The target is a DUF1289 domain-containing protein from unclassified Gammaproteobacteria.

Target sequence: MSVLSPCISVCLHDPATDYCYGCGRTRAEIQTWKSPQTDQEWKTKNLEEIKARLSGFQHEAFERSYAYKKKHGVSPIKELKLKGEYK

Starting antibody Fv, numbered sequentially along each chain: VH: QVQLVQSGAEVKKPGASVKVSCKASGYTFTIFSINWVRQAPGQGLEWMGWINPSTDKTNYAQKVQGRVTMTADTSTSTAYMDLRSLRSDDTAVYYCARLPDWLFPAIGYDKDVWGQGTTVTVSS VL: DIVMTQTPLSLSVTPGQPASISCKSSQSLLNRFGINMLYWYLQKPGQPPQLLIYEVSNRASGVPDRFSGSGSGTDFTLKISRVEAEDVGIYYCMQLLEPPATFGQGTKVEIK

Predicted complex (target, then binder):
């Protein structure tokens, strides 16, 4: 069973930490997620690592977006872009 | 255009309950949390909690924990705040709001939305 | 809870003159991504609050450039370079780092 990618379509990174403002992954972690050689155990561990990087209202925003993506197949931000409601 | 429209003013006696509605339009209701904030006469703003309409998860401020229930009806795009066992110090204007979201300020989506407010007066 | 303390609580300004409002938090508002989760609101008489500044220094859509924010950690400032009649109201700082969201006491700005 494959682990759902934590990408929620923010695609912006903090210059100091390299963490994505949406999902908390570094650019290197994103590339590792894309590699066909990366196993599901690594993905599961990385998902727990990025959730630990988030707290408070930021943690809630990620959890809400990830749950939405599980239910609807697209992140909320991607859905807004597809509907033309995102500037 | 994005709007939050609230139900009308209420006058209640101590011990009663009140249910305030907040109808959303102009955006996909299930994408954003709805926050509730109140303001007593001549006082500042006090956050009461939020609800995630997609999952029905809630988070309540400690001061109102046990007396408040926040719900959402996705078929009508309406959030509700039910406050029970009213006391005179619950007299306030109650706002629903889509507050700034971590996901949107970072990507240039930068405007929050507030309902017009619902005045609840609790008096003998 | 994070306590937000504003100074001054009241400010009377001659039209066209600058105004400055301080907001101090009881703990750092810096998140793990290096962003200070500090927001400024204006509540005009009879209206709900409206967002002016998000994440310390970014103006919300439609907010005039005479409004600016600065600061970091626990100390933040809102400046109005030239106060106009439409700027009258109560200004609040708010934090969104940790629940519960908390506001400063408010700063009432009046024209004299």
């Amino acid at each position: 069973m494959s682990v759902l990618s934590p990408c929620i379509s923010v695609c912006l990174h903090d210059p100091a930490t390299d963490y994505c403002y949406g999902c908390g992954r570094t650019r290197a972690e994103i590339q590792t997620w894309k590699s066909p050689q990366t196993d599901q155990e690594w993905k599961t561990k990385n998902l727990e690592e990025i959730k630990a990087r988030l707290s408070g209202f930021q943690h809630e925003a990620f959890e809400r977006s990830y749950a939405y993506k599980k239910k609807h197949g697209v992140s909320p931000i991607k859905e807004l872009k597809l509907k033309g409601e995102y500037k | 255009q994005v709007q939050l429209v609230q139900s009308g003013a209420e006058v209640k006696k101590p011990g009663a309950s009140v249910k305030v509605s907040c109808k959303a339009s102009g955006y996909t209701f299930t994408i954003f949390s709805i926050n509730w904030v109140r303001q007593a006469p001549g006082q500042g703003l006090e956050w009461m909690g939020w609800i995630n309409p997609s999952t029905d998860k809630t988070n309540y401020a400690q001061k109102v924990q046990g007396r408040v229930t926040m719900t959402a009806d996705t078929s009508t795009s309406t959030a509700y705040m039910d406050l029970r066992s009213l006391r005179s110090d619950d007299t306030a204007v109650y706002y629903c709001a889509r507050l700034p979201d971590w996901l949107f300020p970072a990507i240039g989506y930068d405007k929050d939305v507030w309902g017009q407010g619902t005045t609840v007066t609790v008096s003998s | 809870d994070i306590v937000m303390t504003q100074t001054p609580l009241s400010l009377s300004v001659t039209p066209g003159q600058p105004a400055s409002i301080s907001c101090k938090s009881s703990q750092s508002l810096l998140n793990r991504f290096g962003i200070n989760m500090l927001y400024w609101y204006l509540q005009k008489p009879g209206q709900p609050p409206q967002l002016l500044i998000y994440e310390v220094s970014n103006r919300a859509s439609g907010v005039p450039d005479r409004f600016s924010g600065s600061g970091s950690g626990t100390d933040f400032t809102l400046k109005i370079s030239r106060v106009e009649a439409e700027d009258v109201g109560i200004y609040y700082c708010m934090q969104l780092l940790e629940p519960p969201a908390t506001f400063g006491q408010g700063t009432k700005v009046e024209i004299k």

However plausible they look, all structures and binding effects here are computed predictions, not measurements.

## Heavy 27

Q: What does lysine in place of heavy Tyr27, in CDR-H1, do?

A: Predicted affinity decreases. The tyrosine makes no lasting contact with the target, yet the variant cannot be placed with confidence. The ring may help shape the loop.

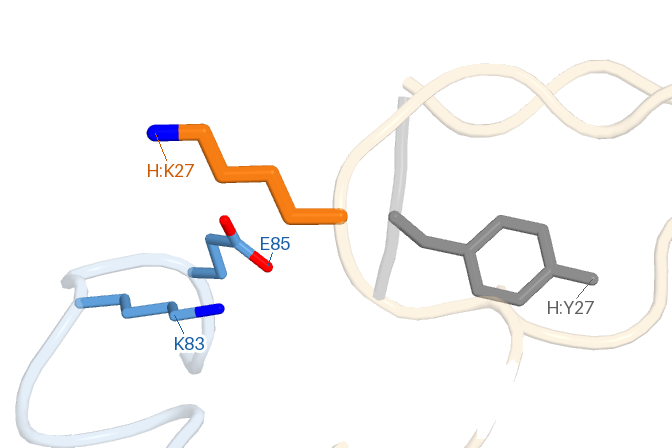
Lysine in place of heavy Tyr27, overlaid on the earlier pose near target Lys83 and Glu85, with the old side chain gray, the new orange and the target blue. Dashes in these pictures mark polar contacts in a single prediction; a bond that most other predictions lack is treated as absent in the text.

## Heavy 54

Q: How does tryptophan in place of heavy Ser54, in CDR-H2, fare?

A: It is predicted to weaken binding. The serine only grazes target Tyr68 and Lys71, and tryptophan yields no reliable pose, perhaps because it is too bulky.

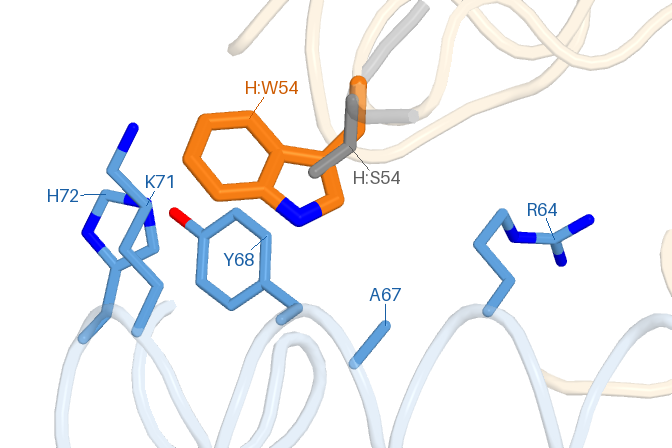
Tryptophan in place of heavy Ser54, near target Arg64, Tyr68, Lys71 and His72.

## Heavy 108 and light 99

Q: What about lysine in place of heavy Gly108, with serine in place of light Pro99?

A: The pair is expected to reduce affinity. In these CDR3 loops, the glycine has no steady partner, while the proline rests against target Gly56 and Phe57. The variant's pose is uncertain, and either mutation could be responsible.

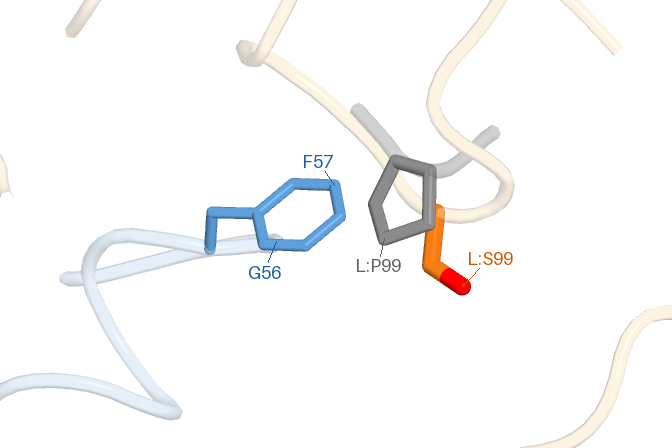
Serine in place of light Pro99, beside target Gly56 and Phe57.

## Light 32

Q: What follows from tyrosine in place of light Arg32, in CDR-L1?

A: Predicted affinity holds about steady. Tyrosine keeps the contact with target Arg53 but loses a hydrogen bond to the backbone of target Ala52, so that bond seems dispensable.

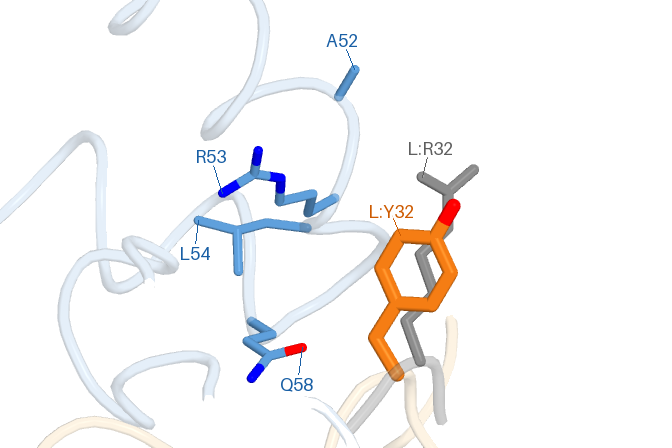
Tyrosine in place of light Arg32, near target Ala52 and Arg53.

## Light 96

Q: And valine in place of light Leu96, in CDR-L3?

A: This is predicted to diminish binding. Leucine lies against target Phe57, whereas valine leaves the complex without a dependable pose. The shorter side chain may not reach the ring.

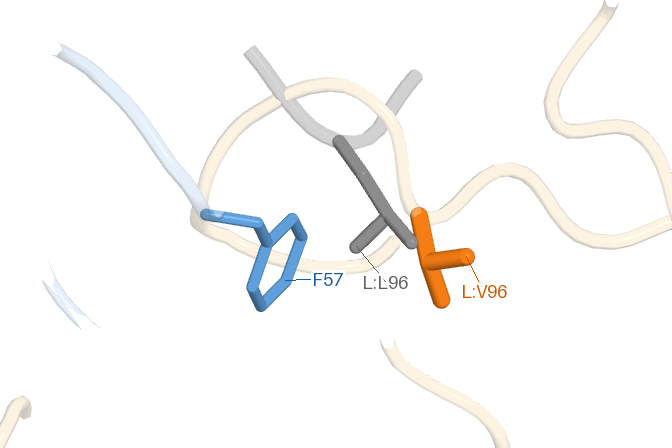
Valine in place of light Leu96, beside target Phe57.

## Heavy 105

Q: What comes of alanine in place of heavy Pro105, in CDR-H3?

A: Predicted affinity increases, and this variant becomes the parent sequence. Neither residue steadily touches the target, but contacts appear elsewhere: heavy Ile31 with target Glu79, heavy Phe104 with target Pro76, and heavy Tyr109 with target Leu80. Removing proline's backbone constraint may let the loop settle closer.

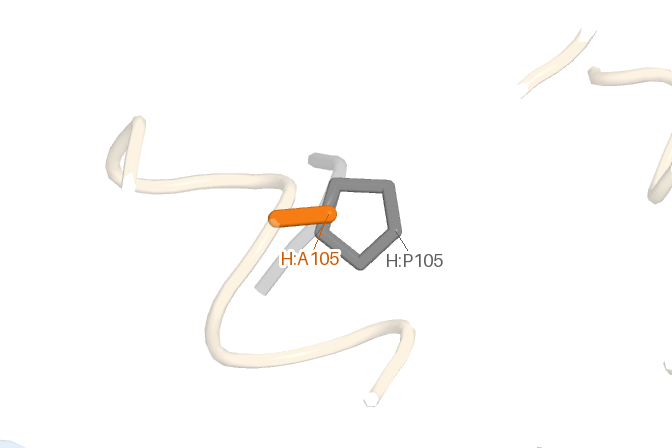
Alanine in place of heavy Pro105, with no target residue close enough to draw.

## Light 96 and 98

Q: How do tryptophan in place of light Leu96 and glutamine in place of light Glu98 act together?

A: Predicted binding is little changed. Tryptophan still meets target Phe57, and glutamine, like glutamate, only brushes target Gly56 and Phe57. Elsewhere, a hydrogen bond forms to target His72 while those to target Arg64 and Gln58 go. Position 96 seems to tolerate growth better than shrinkage.

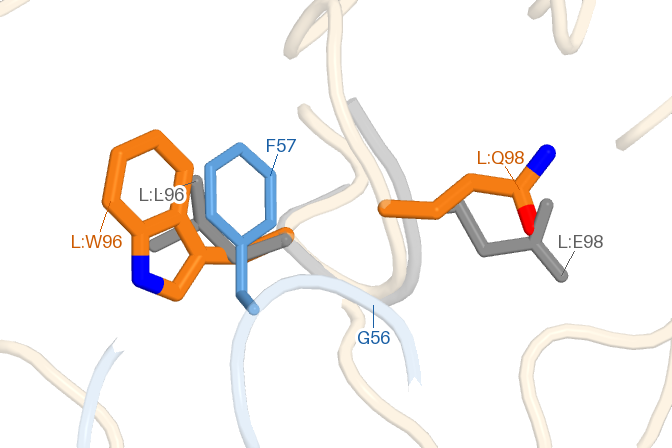
Tryptophan in place of light Leu96 and glutamine in place of light Glu98, near target Gly56 and Phe57.

## Heavy 107

Q: What does methionine in place of heavy Ile107, in CDR-H3, bring?

A: It is expected to reduce affinity. Methionine keeps the contact with target Ile77 and adds target Val10, so contacts do not explain the result. The stiffer, branched isoleucine may fit better.

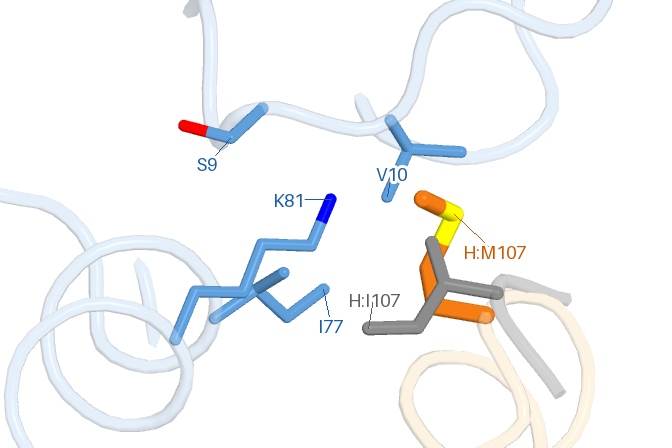
Methionine in place of heavy Ile107, near target Val10 and Ile77.

## Heavy 27

Q: What happens with leucine in place of heavy Tyr27?

A: Predicted affinity decreases. The tyrosine's faint contact with target Glu85 disappears. Heavy Ile31 loses target Glu79 and light Phe33 loses target Gln58, though light Arg32 regains its bond to target Ala52. As with lysine, the loop may miss the aromatic ring's support.

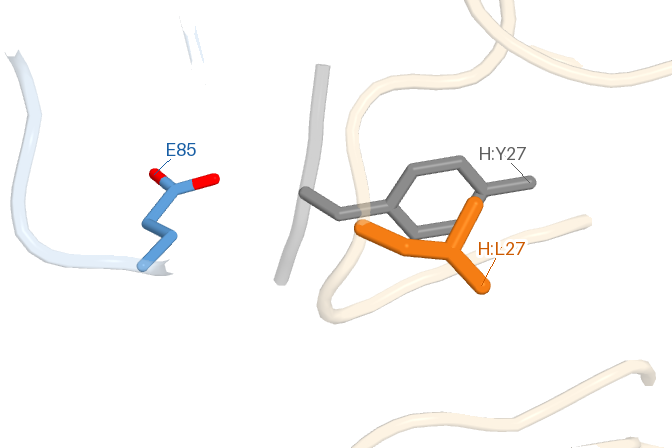
Leucine in place of heavy Tyr27, near target Glu85.

## Heavy 54

Q: How does aspartate in place of heavy Ser54 perform?

A: It is predicted to strengthen binding and joins the parent sequence. Serine only skims target Tyr68, Lys71 and His72. Aspartate sits against the tyrosine and histidine, hydrogen-bonds to the histidine, and makes both a salt bridge and a backbone hydrogen bond with the lysine. A compact acid appears to suit this basic patch, where bulky tryptophan does not.

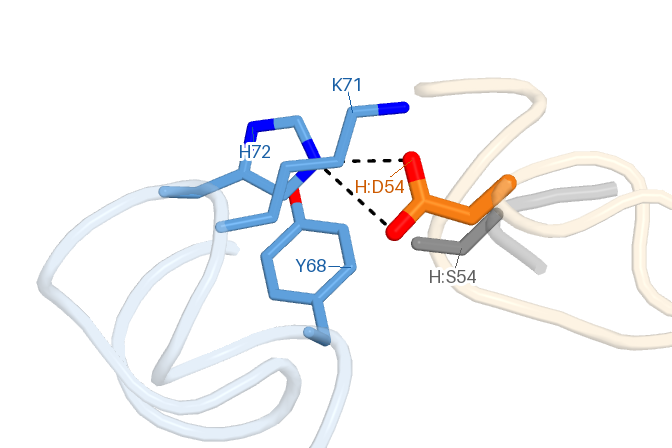
Aspartate in place of heavy Ser54, with target Tyr68, Lys71 and His72.

## Heavy 106

Q: What is the effect of leucine in place of heavy Ala106, in CDR-H3?

A: Expected affinity stays much the same. Alanine hardly reaches target Val10 and Leu12, while leucine contacts target Leu12 and Tyr21. But heavy Ile107 loses its backbone hydrogen bond to target Tyr86, and heavy Tyr109 leaves target Leu80, so gains and losses may cancel.

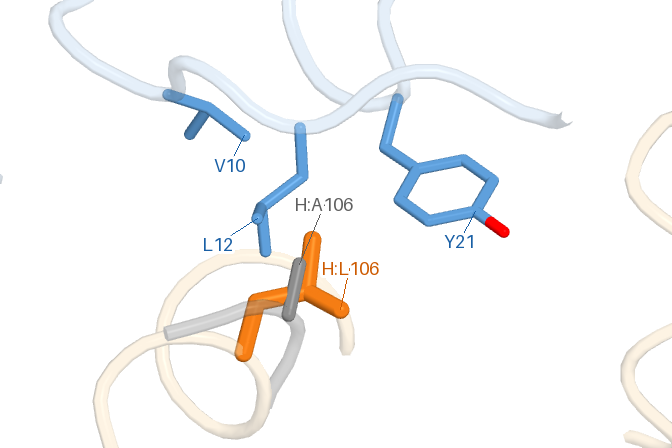
Leucine in place of heavy Ala106, near target Val10, Leu12 and Tyr21.

## Light 33

Q: And tryptophan in place of light Phe33, in CDR-L1?

A: Predicted affinity is essentially unchanged. Both rings lie against target Tyr19, Tyr21 and Leu54, and tryptophan adds target Gly24. Phenylalanine apparently covers enough of this patch already.

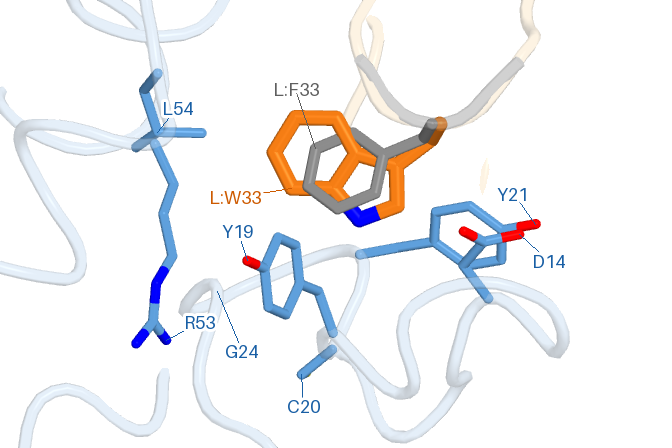
Tryptophan in place of light Phe33, among target Tyr19, Tyr21, Gly24 and Leu54.

## Heavy 31

Q: What about threonine in place of heavy Ile31, in CDR-H1?

A: The mutation is predicted to leave binding about level. Threonine keeps target Tyr68 and Glu79 and trades target Leu80 for Pro76. This partly polar site seems to accept either branched residue.

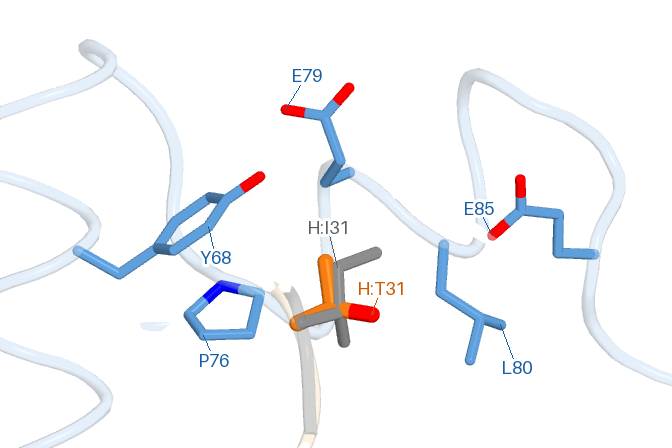
Threonine in place of heavy Ile31, near target Tyr68, Pro76, Glu79 and Leu80.

## Heavy 104 and 109

Q: How do leucine in place of heavy Phe104 and proline in place of heavy Tyr109 fare?

A: Together they are predicted to diminish binding. The two CDR-H3 rings cover target Pro76, Ile77, Leu80 and Tyr86, and neither replacement holds a contact. Heavy Leu103 also leaves target Ile8, Gly22 and Ala61. Lost hydrophobic packing is a likely cause, though the two mutations cannot be separated.

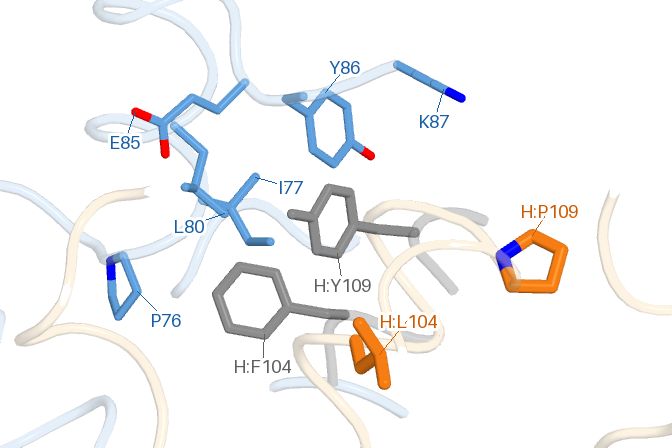
Leucine in place of heavy Phe104 and proline in place of heavy Tyr109, near target Pro76, Ile77, Leu80 and Tyr86.

## Heavy 104

Q: What does proline in place of heavy Phe104 do alone?

A: Predicted affinity decreases. Proline meets target Tyr21 instead of Pro76, Ile77 and Leu80, and heavy Leu103 shifts from target Ile8 and Gly22 to Ile77. Both variants at 104 suggest that the aromatic ring anchors the loop.

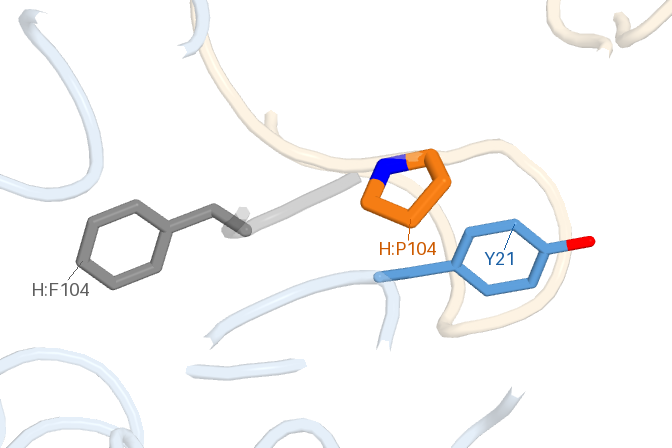
Proline in place of heavy Phe104, near target Tyr21, with the old binder overlaid on the new pose.

## Light 32 and 97

Q: What results from asparagine in place of light Arg32, with glycine in place of light Leu97?

A: The pair is expected to enhance affinity, and both enter the parent sequence. Arginine leans on target Tyr19 and Arg53, whereas asparagine hydrogen-bonds to that Arg53's backbone. Glycine preserves the backbone-to-backbone bond with target Phe57, and contact with target Tyr21 passes from heavy Trp102 to light Ile35. Neither mutation can be credited alone, and removing the positive charge is unlikely to suffice, since tyrosine does that too.

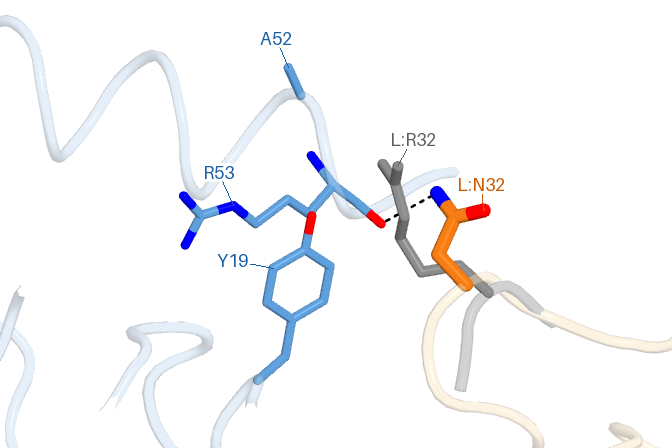
Asparagine in place of light Arg32, near target Tyr19, Ala52 and Arg53.

## What the target wants

The best design carries heavy Ala105 and Asp54 with light Asn32 and Gly97. Its modelled interface is confident, and its predicted binding is far stronger than at the start.

Final sequence: VH: QVQLVQSGAEVKKPGASVKVSCKASGYTFTIFSINWVRQAPGQGLEWMGWINPDTDKTNYAQKVQGRVTMTADTSTSTAYMDLRSLRSDDTAVYYCARLPDWLFAAIGYDKDVWGQGTTVTVSS VL: DIVMTQTPLSLSVTPGQPASISCKSSQSLLNNFGINMLYWYLQKPGQPPQLLIYEVSNRASGVPDRFSGSGSGTDFTLKISRVEAEDVGIYYCMQLGEPPATFGQGTKVEIK

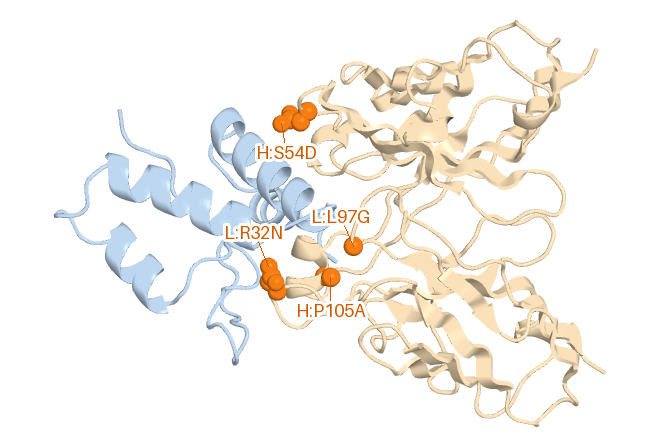
The final complex, with the target pale blue, the binder pale orange and mutated side chains as orange spheres.

The predictions favor hydrophobic cover for target Pro76, Ile77, Leu80 and Tyr86, supplied by heavy Phe104, Ile107 and Tyr109, with alanine rather than proline at heavy 105. They also favor an aromatic at light 33 against target Tyr19 and Tyr21, and nonpolar residues at light 96 and 99 around target Phe57.

Charges pair up in the model: heavy Asp54 with target Lys71, heavy Asp101 with target Arg64, and heavy Lys57 with target Glu60, although only the first is probed by mutation. Light Asn32 and Gly97 are favored as a pair, each bonding to target backbone.

The predictions argue against removing the rings at heavy 27 and 104, putting tryptophan at heavy 54 or methionine at heavy 107, and shortening light 96. Extra bulk at heavy 106 or light 33 brings no predicted gain.